Designing a minibinder against a tetratricopeptide repeat protein

The target is a tetratricopeptide repeat-containing protein from Pseudomonadota, or possibly one domain of it. Its binding site is mostly helical, with nonpolar side chains interspersed with charged and polar ones. The binder has 66 residues in three helices. All structures and outcomes here come from a structural model, so they are plausible predictions that no experiment has verified.

Target sequence: MMTALRESPELGAEEVRSLVAIGFHGALNGKPQAALRLFEALAELRPEQPFPLIGQALALIGEGKPETAVQLLERSPPELAKHHDTISVFLGLALRLARREHQARSVLTAVAEGEGDEQARRLARQLLDQAS

Starting binder sequence: MTAAKRRLFAQMMEEAGGDPEKRLIVRAMYRFNQSLARSLGDEDDGLTEEEADAEYERLIREKQEL

Modelled complex:
């Protein structure tokens, strides 16, 4: 039997956005394991979207495991190749939190100076600007 | 992004307190959620990105005064 997650009713965009926001809050506010479980379930429902992987990485950061988040993001599946810039921005964040500043700067600079997604480039510039 | 979600991210910023790394993470989450709203296409409270960012900063200041 296919899992219920593969055959679940389609989640609308609003439901996805709300679950992501709830998961982000949980990741940083005492519920990182629950956030991780939520984003793992969302990854089953949306395997071609980057937000579940990013949510898992942020949950791991909330657990104090930034190196595990780095490994997760480095091994992003091929279905997410078109979202490379967005994933790379969060890889850069995870690298900084893992105290690998040289690698973080390299990754973030490549995104910021590239021609990819505008929001990813904007976030990369914000992260490179340590004043924030 | 809806007003309710914007308030949630402002609450998260308040909970980060003075921790600069946690504050940076919350700003990244906010920016990504804003981008997700645009890419998924049907959640919008009618604010431009500049207006939304200004309202977010206003909410952050308001919570710091409590």
């Amino acid at each position: 039997m296919m899992t219920a997650l593969r055959e679940s009713p389609e989640l609308g965009a609003e439901e996805v956005r709300s679950l992501v926001a709830i998961g982000f809050h949980g990741a940083l506010n005492g519920k990182p394991q629950a956030a991780l479980r939520l984003f793992e379930a969302l990854a089953e429902l949306r395997p071609e979207q980057p937000f579940p992987l990013i949510g898992q990485a942020l949950a791991l950061i909330g657990e104090g495991k930034p190196e595990t988040a780095v490994q997760l993001l480095e091994r992003s599946p091929p279905e997410l190749a078109k979202h490379h810039d967005t994933i790379s921005v969060f890889l850069g964040l995870a690298l900084r939190l893992a105290r690998r500043e040289h690698q973080a700067r390299s990754v973030l600079t490549a995104v910021a100076e590239g021609e990819g997604d505008e929001q990813a480039r904007r976030l990369a510039r914000q992260l490179l600007d340590q004043a924030s | 992004m809806t007003a309710a979600k914007r308030r949630l991210f402002a609450q998260m910023m308040e909970e980060a307190g003075g921790d600069p790394e946690k504050r940076l993470i919350v700003r990244a989450m906010y920016r990504f959620n804003q981008s997700l709203a645009r890419s998924l296409g049907d959640e919008d409270d009618g604010l431009t990105e500049e207006e939304a960012d200004a309202e977010y900063e206003r909410l952050i200041r308001e919570k710091q005064e409590l």

Each trial makes one change to the binder and compares it with the reference, the best design so far.

1. L24E replaces a leucine in binder helix 2 that rests against target Leu127. Would it be worth keeping for binding? Prediction: Not especially; binding barely changes, and the starting design remains the reference. The glutamate touches target Leu93 and Leu127 and forms a salt bridge with Arg96. The cost of placing a charge beside leucines may cancel the benefit of that pairing.

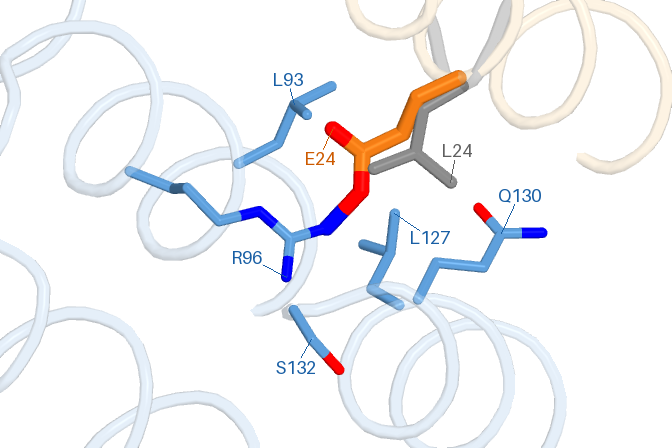
L24E near target Leu93, Arg96 and Leu127, with the old side chain in gray, the new one in orange and target residues in blue. Dashes in these pictures mark polar contacts in a single prediction; only those that persist from model to model count as bonds in the text.

2. A37D replaces a helix 2 alanine that only grazes target Arg17. Is it a help, a hindrance or neither? Prediction: A help, and it joins the reference. Asp37 forms a salt bridge with Arg17, and binder Leu40 now leans on that arginine too. The charge pair probably outweighs the contacts that binder Lys5 loses, including its salt bridge with target Glu14.

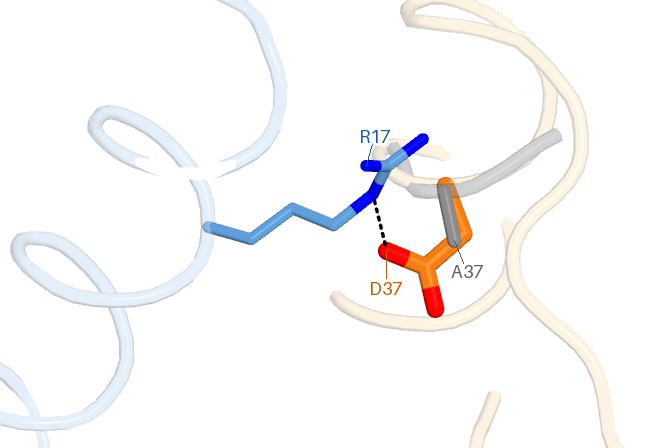
A37D beside target Arg17.

3. K63F puts an aromatic ring in helix 3, where the lysine has no consistent contact with the target. Is this variant worth pursuing? Prediction: No, it binds far worse, and the reference stands. The model cannot place this binder on the target with confidence, so there are no reliable contacts to explain the loss.

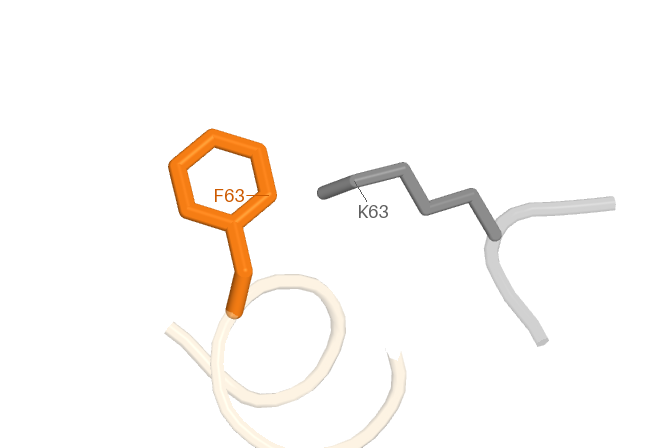
K63F laid onto the earlier design's pose, with no target residue close enough to draw.

4. E15L replaces a helix 1 glutamate that hydrogen-bonds to target His25. Does it help or hurt? Prediction: It hurts, and Glu15 stays. Leucine lies against target Asn29, but its side chain cannot hydrogen-bond. This polar part of the site seems to prefer a polar partner.

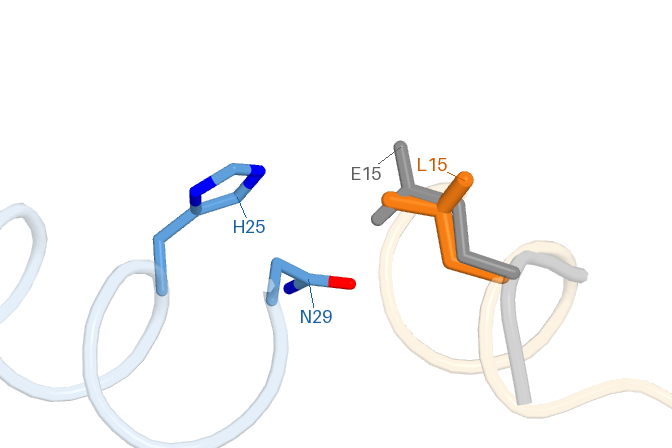
E15L with target His25 and Asn29.

5. N33Y enlarges a helix 2 residue that only brushes target Val20 and Phe24. Is binding enhanced? Prediction: Yes, enhanced, and the reference becomes N33Y/A37D. Tyr33 packs against target Arg17, Val20 and Ala21 and hydrogen-bonds to the Arg17 backbone. The ring probably fills space that asparagine leaves empty, while its hydroxyl finds a polar partner.

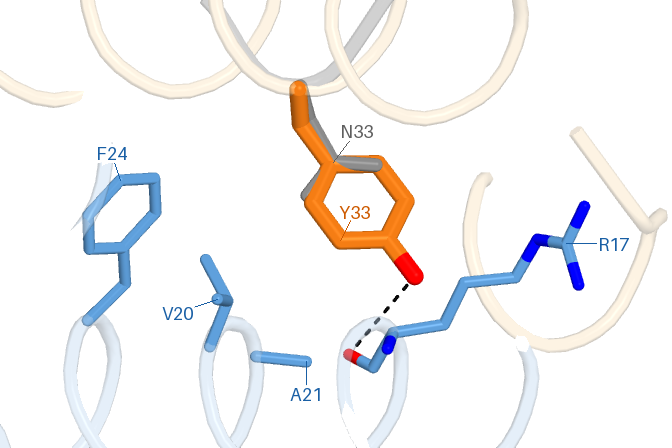
N33Y among target Arg17, Val20, Ala21 and Phe24.

6. V26W enlarges a helix 2 valine that sits just within reach of target Leu28. Should it go into affinity maturation? Prediction: No; it seems to undermine binding severely and is dropped. Tryptophan reaches target Phe24, His25 and Leu28, but binder Met12 loses Phe24 and binder Glu15 loses a hydrogen bond to target Asn29. The bulky ring may crowd helix 1 away from its partners.

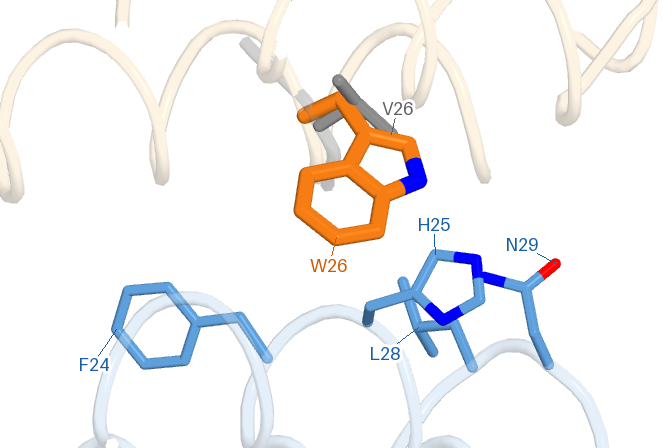
V26W with target Phe24, His25, Leu28 and Asn29.

7. K63F is now tried on the N33Y/A37D reference, where Lys63 still has no steady target partner. Would it be worth keeping? Prediction: Yes, binding improves, and Phe63 is carried forward. The ring settles among target Met1, Ile22, Gly26, Lys31, Ala34, Ala35 and Leu38, a largely nonpolar pocket. Binder Lys5 also regains its salt bridge with target Glu14. Only Tyr33 distinguishes this variant from that of trial 3, so it may support a pose in which the ring can reach the pocket.

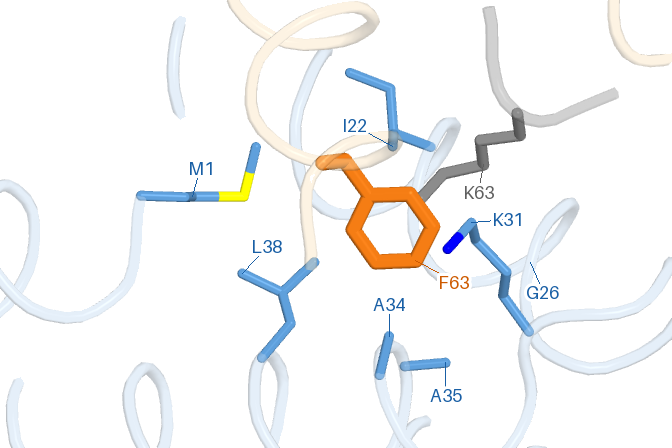
K63F, with the old binder laid onto the new pose, among target residues including Met1, Ile22, Ala34 and Leu38.

8. Y56F removes the hydroxyl from a helix 3 tyrosine that lies on target Ser18 and Ile22. What is the verdict: help, hindrance or neither? Prediction: A help, making the reference N33Y/A37D/Y56F/K63F. Phenylalanine keeps both partners, while binder Asp45 gains contact with target Glu14, and binder Leu59 with target Met1. Shedding a hydroxyl that has no hydrogen bond to the target may let helix 3 sit more snugly.

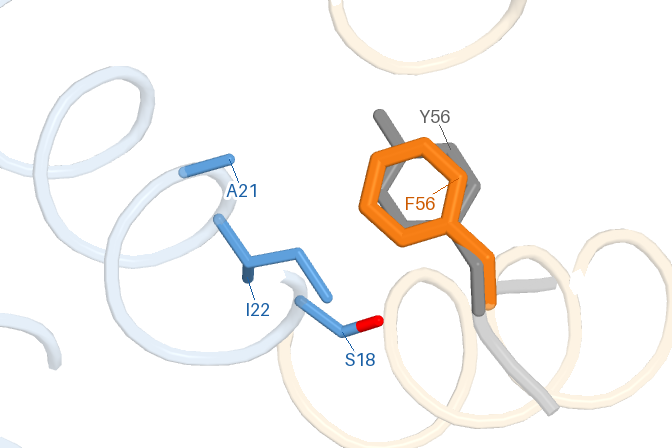
Y56F with target Ser18, Ala21 and Ile22.

9. F63M puts a flexible side chain in place of the ring in the pocket around target Ile22, Ala34 and Leu38. Is it worth pursuing? Prediction: No, it binds much more weakly, so Phe63 stays. Methionine makes no lasting target contact, and binder Lys5 loses its bonds to target Glu14 and Ser18. Being nonpolar is apparently not enough here; the pocket may need a flat, rigid ring.

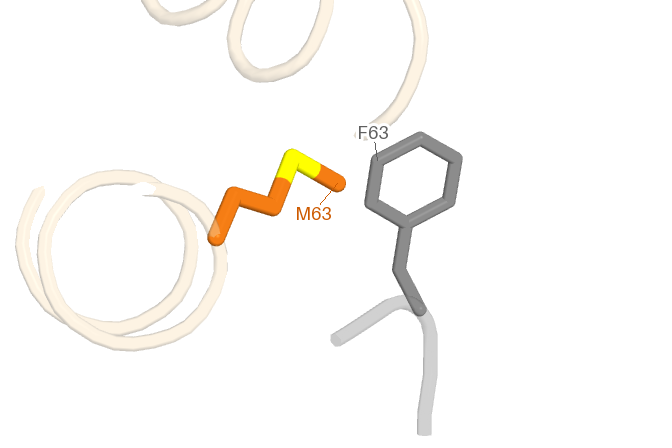
F63M, with the old binder laid onto the new pose and no target residue near enough to show.

10. M29W replaces a helix 2 methionine nestled against target Phe24, Leu28 and Leu58. Does it help or hurt? Prediction: It hurts badly and is set aside. Tryptophan keeps Phe24 and Leu58 but loses Leu28, and binder Phe9, Ala28 and Leu40 each lose a target contact. The rigid double ring is probably too large for a space that methionine can bend to fit.

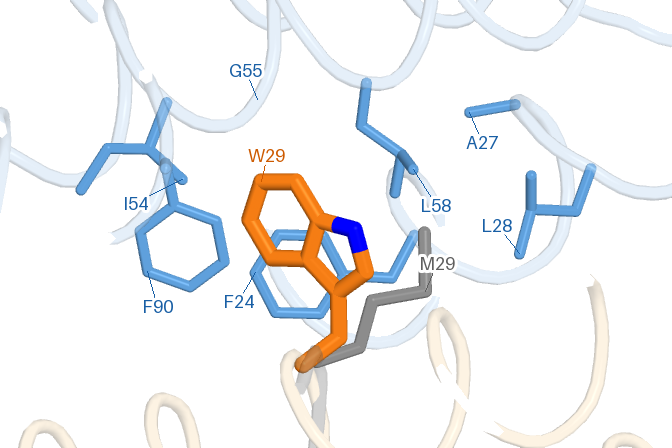
M29W among target residues including Phe24, Leu28, Ile54, Leu58 and Phe90.

11. K22R exchanges one positive side chain for another in helix 2, where the lysine scarcely reaches target Leu28. Is binding enhanced? Prediction: No, essentially unaltered, and Lys22 is retained. Arginine rests on Leu28 and hydrogen-bonds to its backbone. That bond may be worth little more than the bonds to water it replaces.

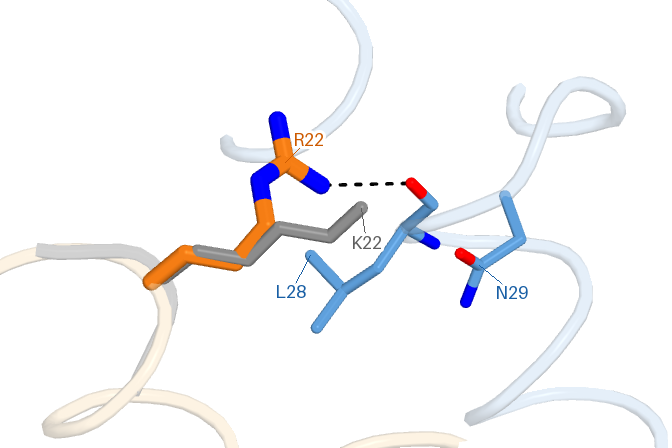
K22R near target Leu28 and Asn29.

12. F63Y adds a hydroxyl to the helix 3 ring that sits among target Ile22, Ala34, Leu38 and their neighbors. Should it go into affinity maturation? Prediction: No; it seems to weaken binding greatly, and the reference is unchanged. Tyrosine holds no steady target contact, and binder Lys5 and Asp45 lose hydrogen bonds to the target. The pocket probably lacks room or a polar partner for the hydroxyl, which would explain why a group that suits position 33 is rejected here.

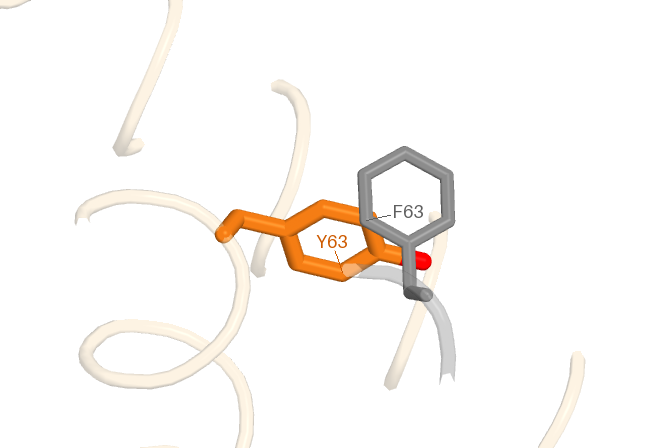
F63Y, with the old binder laid onto the new pose and no target residue within drawing range.

13. L40A shortens a helix 2 leucine that covers target Ala13, Val16 and Arg17. Would it be worth keeping? Prediction: No, binding declines sharply, so Leu40 stays. Alanine only skims Ala13 and Arg17 and no longer reaches Val16. The likely cost is the nonpolar surface that leucine buries.

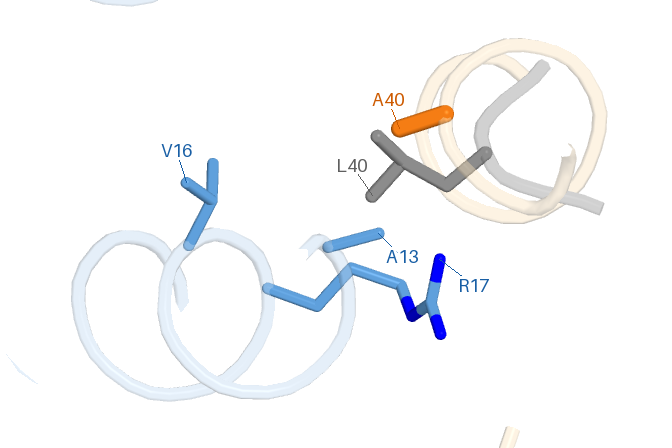
L40A with target Ala13, Val16 and Arg17.

14. E62I replaces a helix 3 glutamate that has only slight contact with target Met1. Is it a help, a hindrance or neither? Prediction: A hindrance, and it is not kept. Isoleucine finds no stable target partner, and binder Leu66 loses a backbone hydrogen bond to target Arg37. An exposed nonpolar group may unsettle this end of the helix, though the contacts explain little.

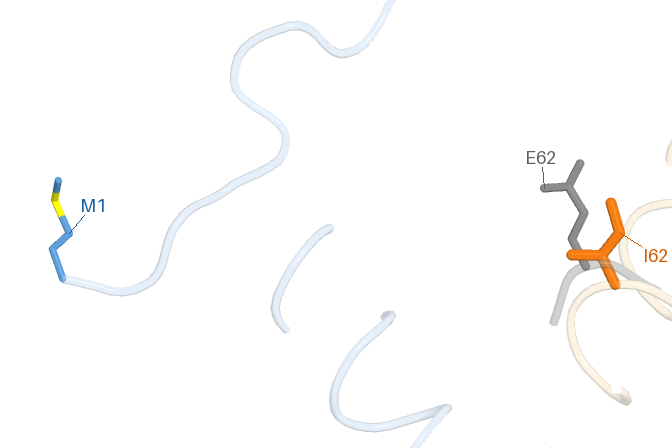
E62I near target Met1.

15. E62Y puts an aromatic ring in place of that same glutamate at the fringe of target Met1. Is this variant worth pursuing? Prediction: No, it binds far worse, and Glu62 remains. Tyrosine does not engage the target either, while binder Leu59 loses target Leu19 and binder Phe63 loses Met1. Together, the two replacements suggest that glutamate helps indirectly, perhaps by keeping helix 3 well seated.

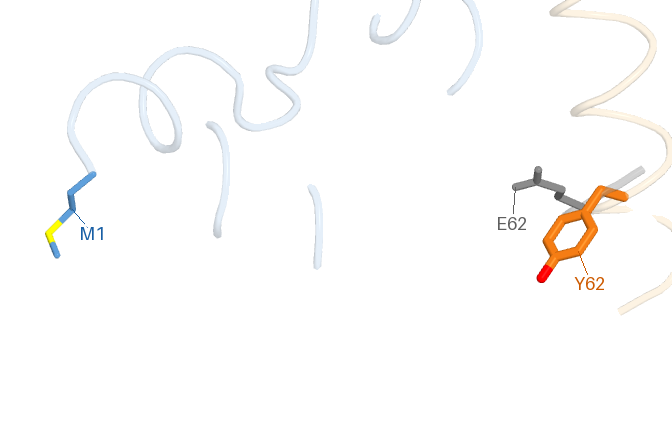
E62Y near target Met1.

16. K5V replaces a helix 1 lysine that forms a salt bridge with target Glu14, hydrogen-bonds to Ser18 and lies along Arg17. Does it help or hurt? Prediction: It hurts a great deal, so Lys5 is kept. Valine holds none of these contacts, and binder Asp45 loses its hydrogen bonds to the backbone of target Ala13 and Glu14. Lysine's reach and charge probably both matter.

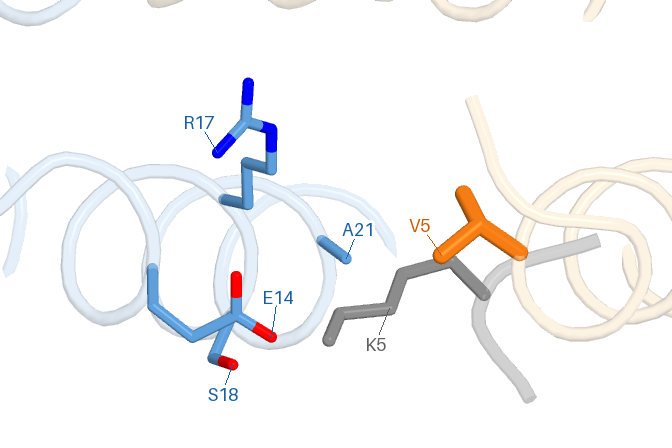
K5V with target Glu14, Arg17, Ser18 and Ala21.

17. S35L enlarges a helix 2 serine that touches target Gln119. Is binding enhanced? Prediction: No, diminished, and the reference stands. Leucine touches the same glutamine and gains no other partner. The contacts give no clear cause, but a larger nonpolar group may be poorly suited to this polar neighbor.

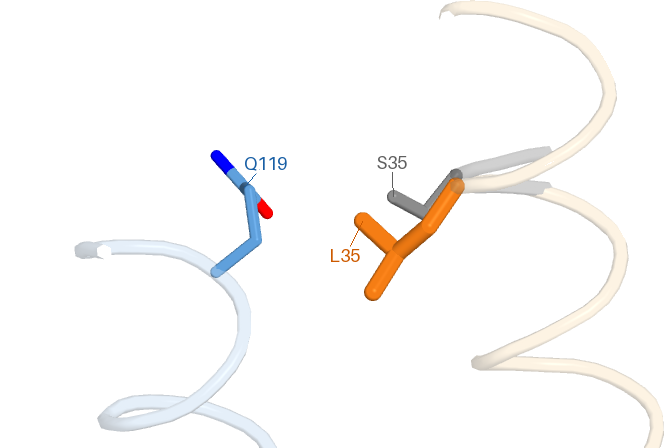
S35L beside target Gln119.

The best design overall is N33Y/A37D/Y56F/K63F. It is predicted to bind far better than the starting design, and its interface is modelled with confidence.

Final binder sequence: MTAAKRRLFAQMMEEAGGDPEKRLIVRAMYRFYQSLDRSLGDEDDGLTEEEADAEFERLIREFQEL

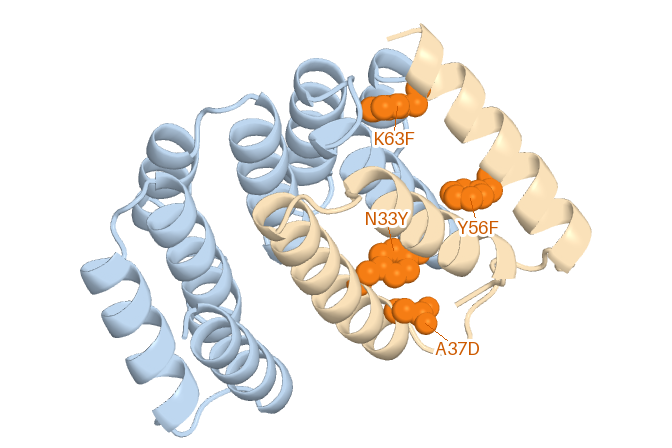
The final complex, with the target in pale blue, the binder in pale orange and side chains that differ from the start as orange spheres.

So what does this target want? The predictions favor a well-fitted nonpolar core on binder helix 2: flexible Met29 against target Phe24, Leu28 and Leu58, and Leu40 over target Ala13 and Val16. Binder Phe9, Met12 and Phe32 also surround target Phe24, although no trial tests them. On helix 3, the predictions favor phenylalanine at 56 against target Ile22, and at 63 in the pocket by target Ala34 and Leu38, where the gain appears only with Tyr33 present.

Around that core, they favor polar groups with matching partners: binder Tyr33 and Asp37 for the backbone and charge of target Arg17, binder Lys5 for target Glu14 and Ser18, and binder Glu15 for target His25. Binder positions 22 and 24 tolerate the changes tried without benefit.

The predictions argue against tryptophan at binder positions 26 and 29, methionine or tyrosine at 63, alanine at 40, and nonpolar or aromatic replacements like those tried for Lys5, Glu15, Ser35 and Glu62. Throughout, they favor side chains that fit the site while leaving neighboring contacts in place.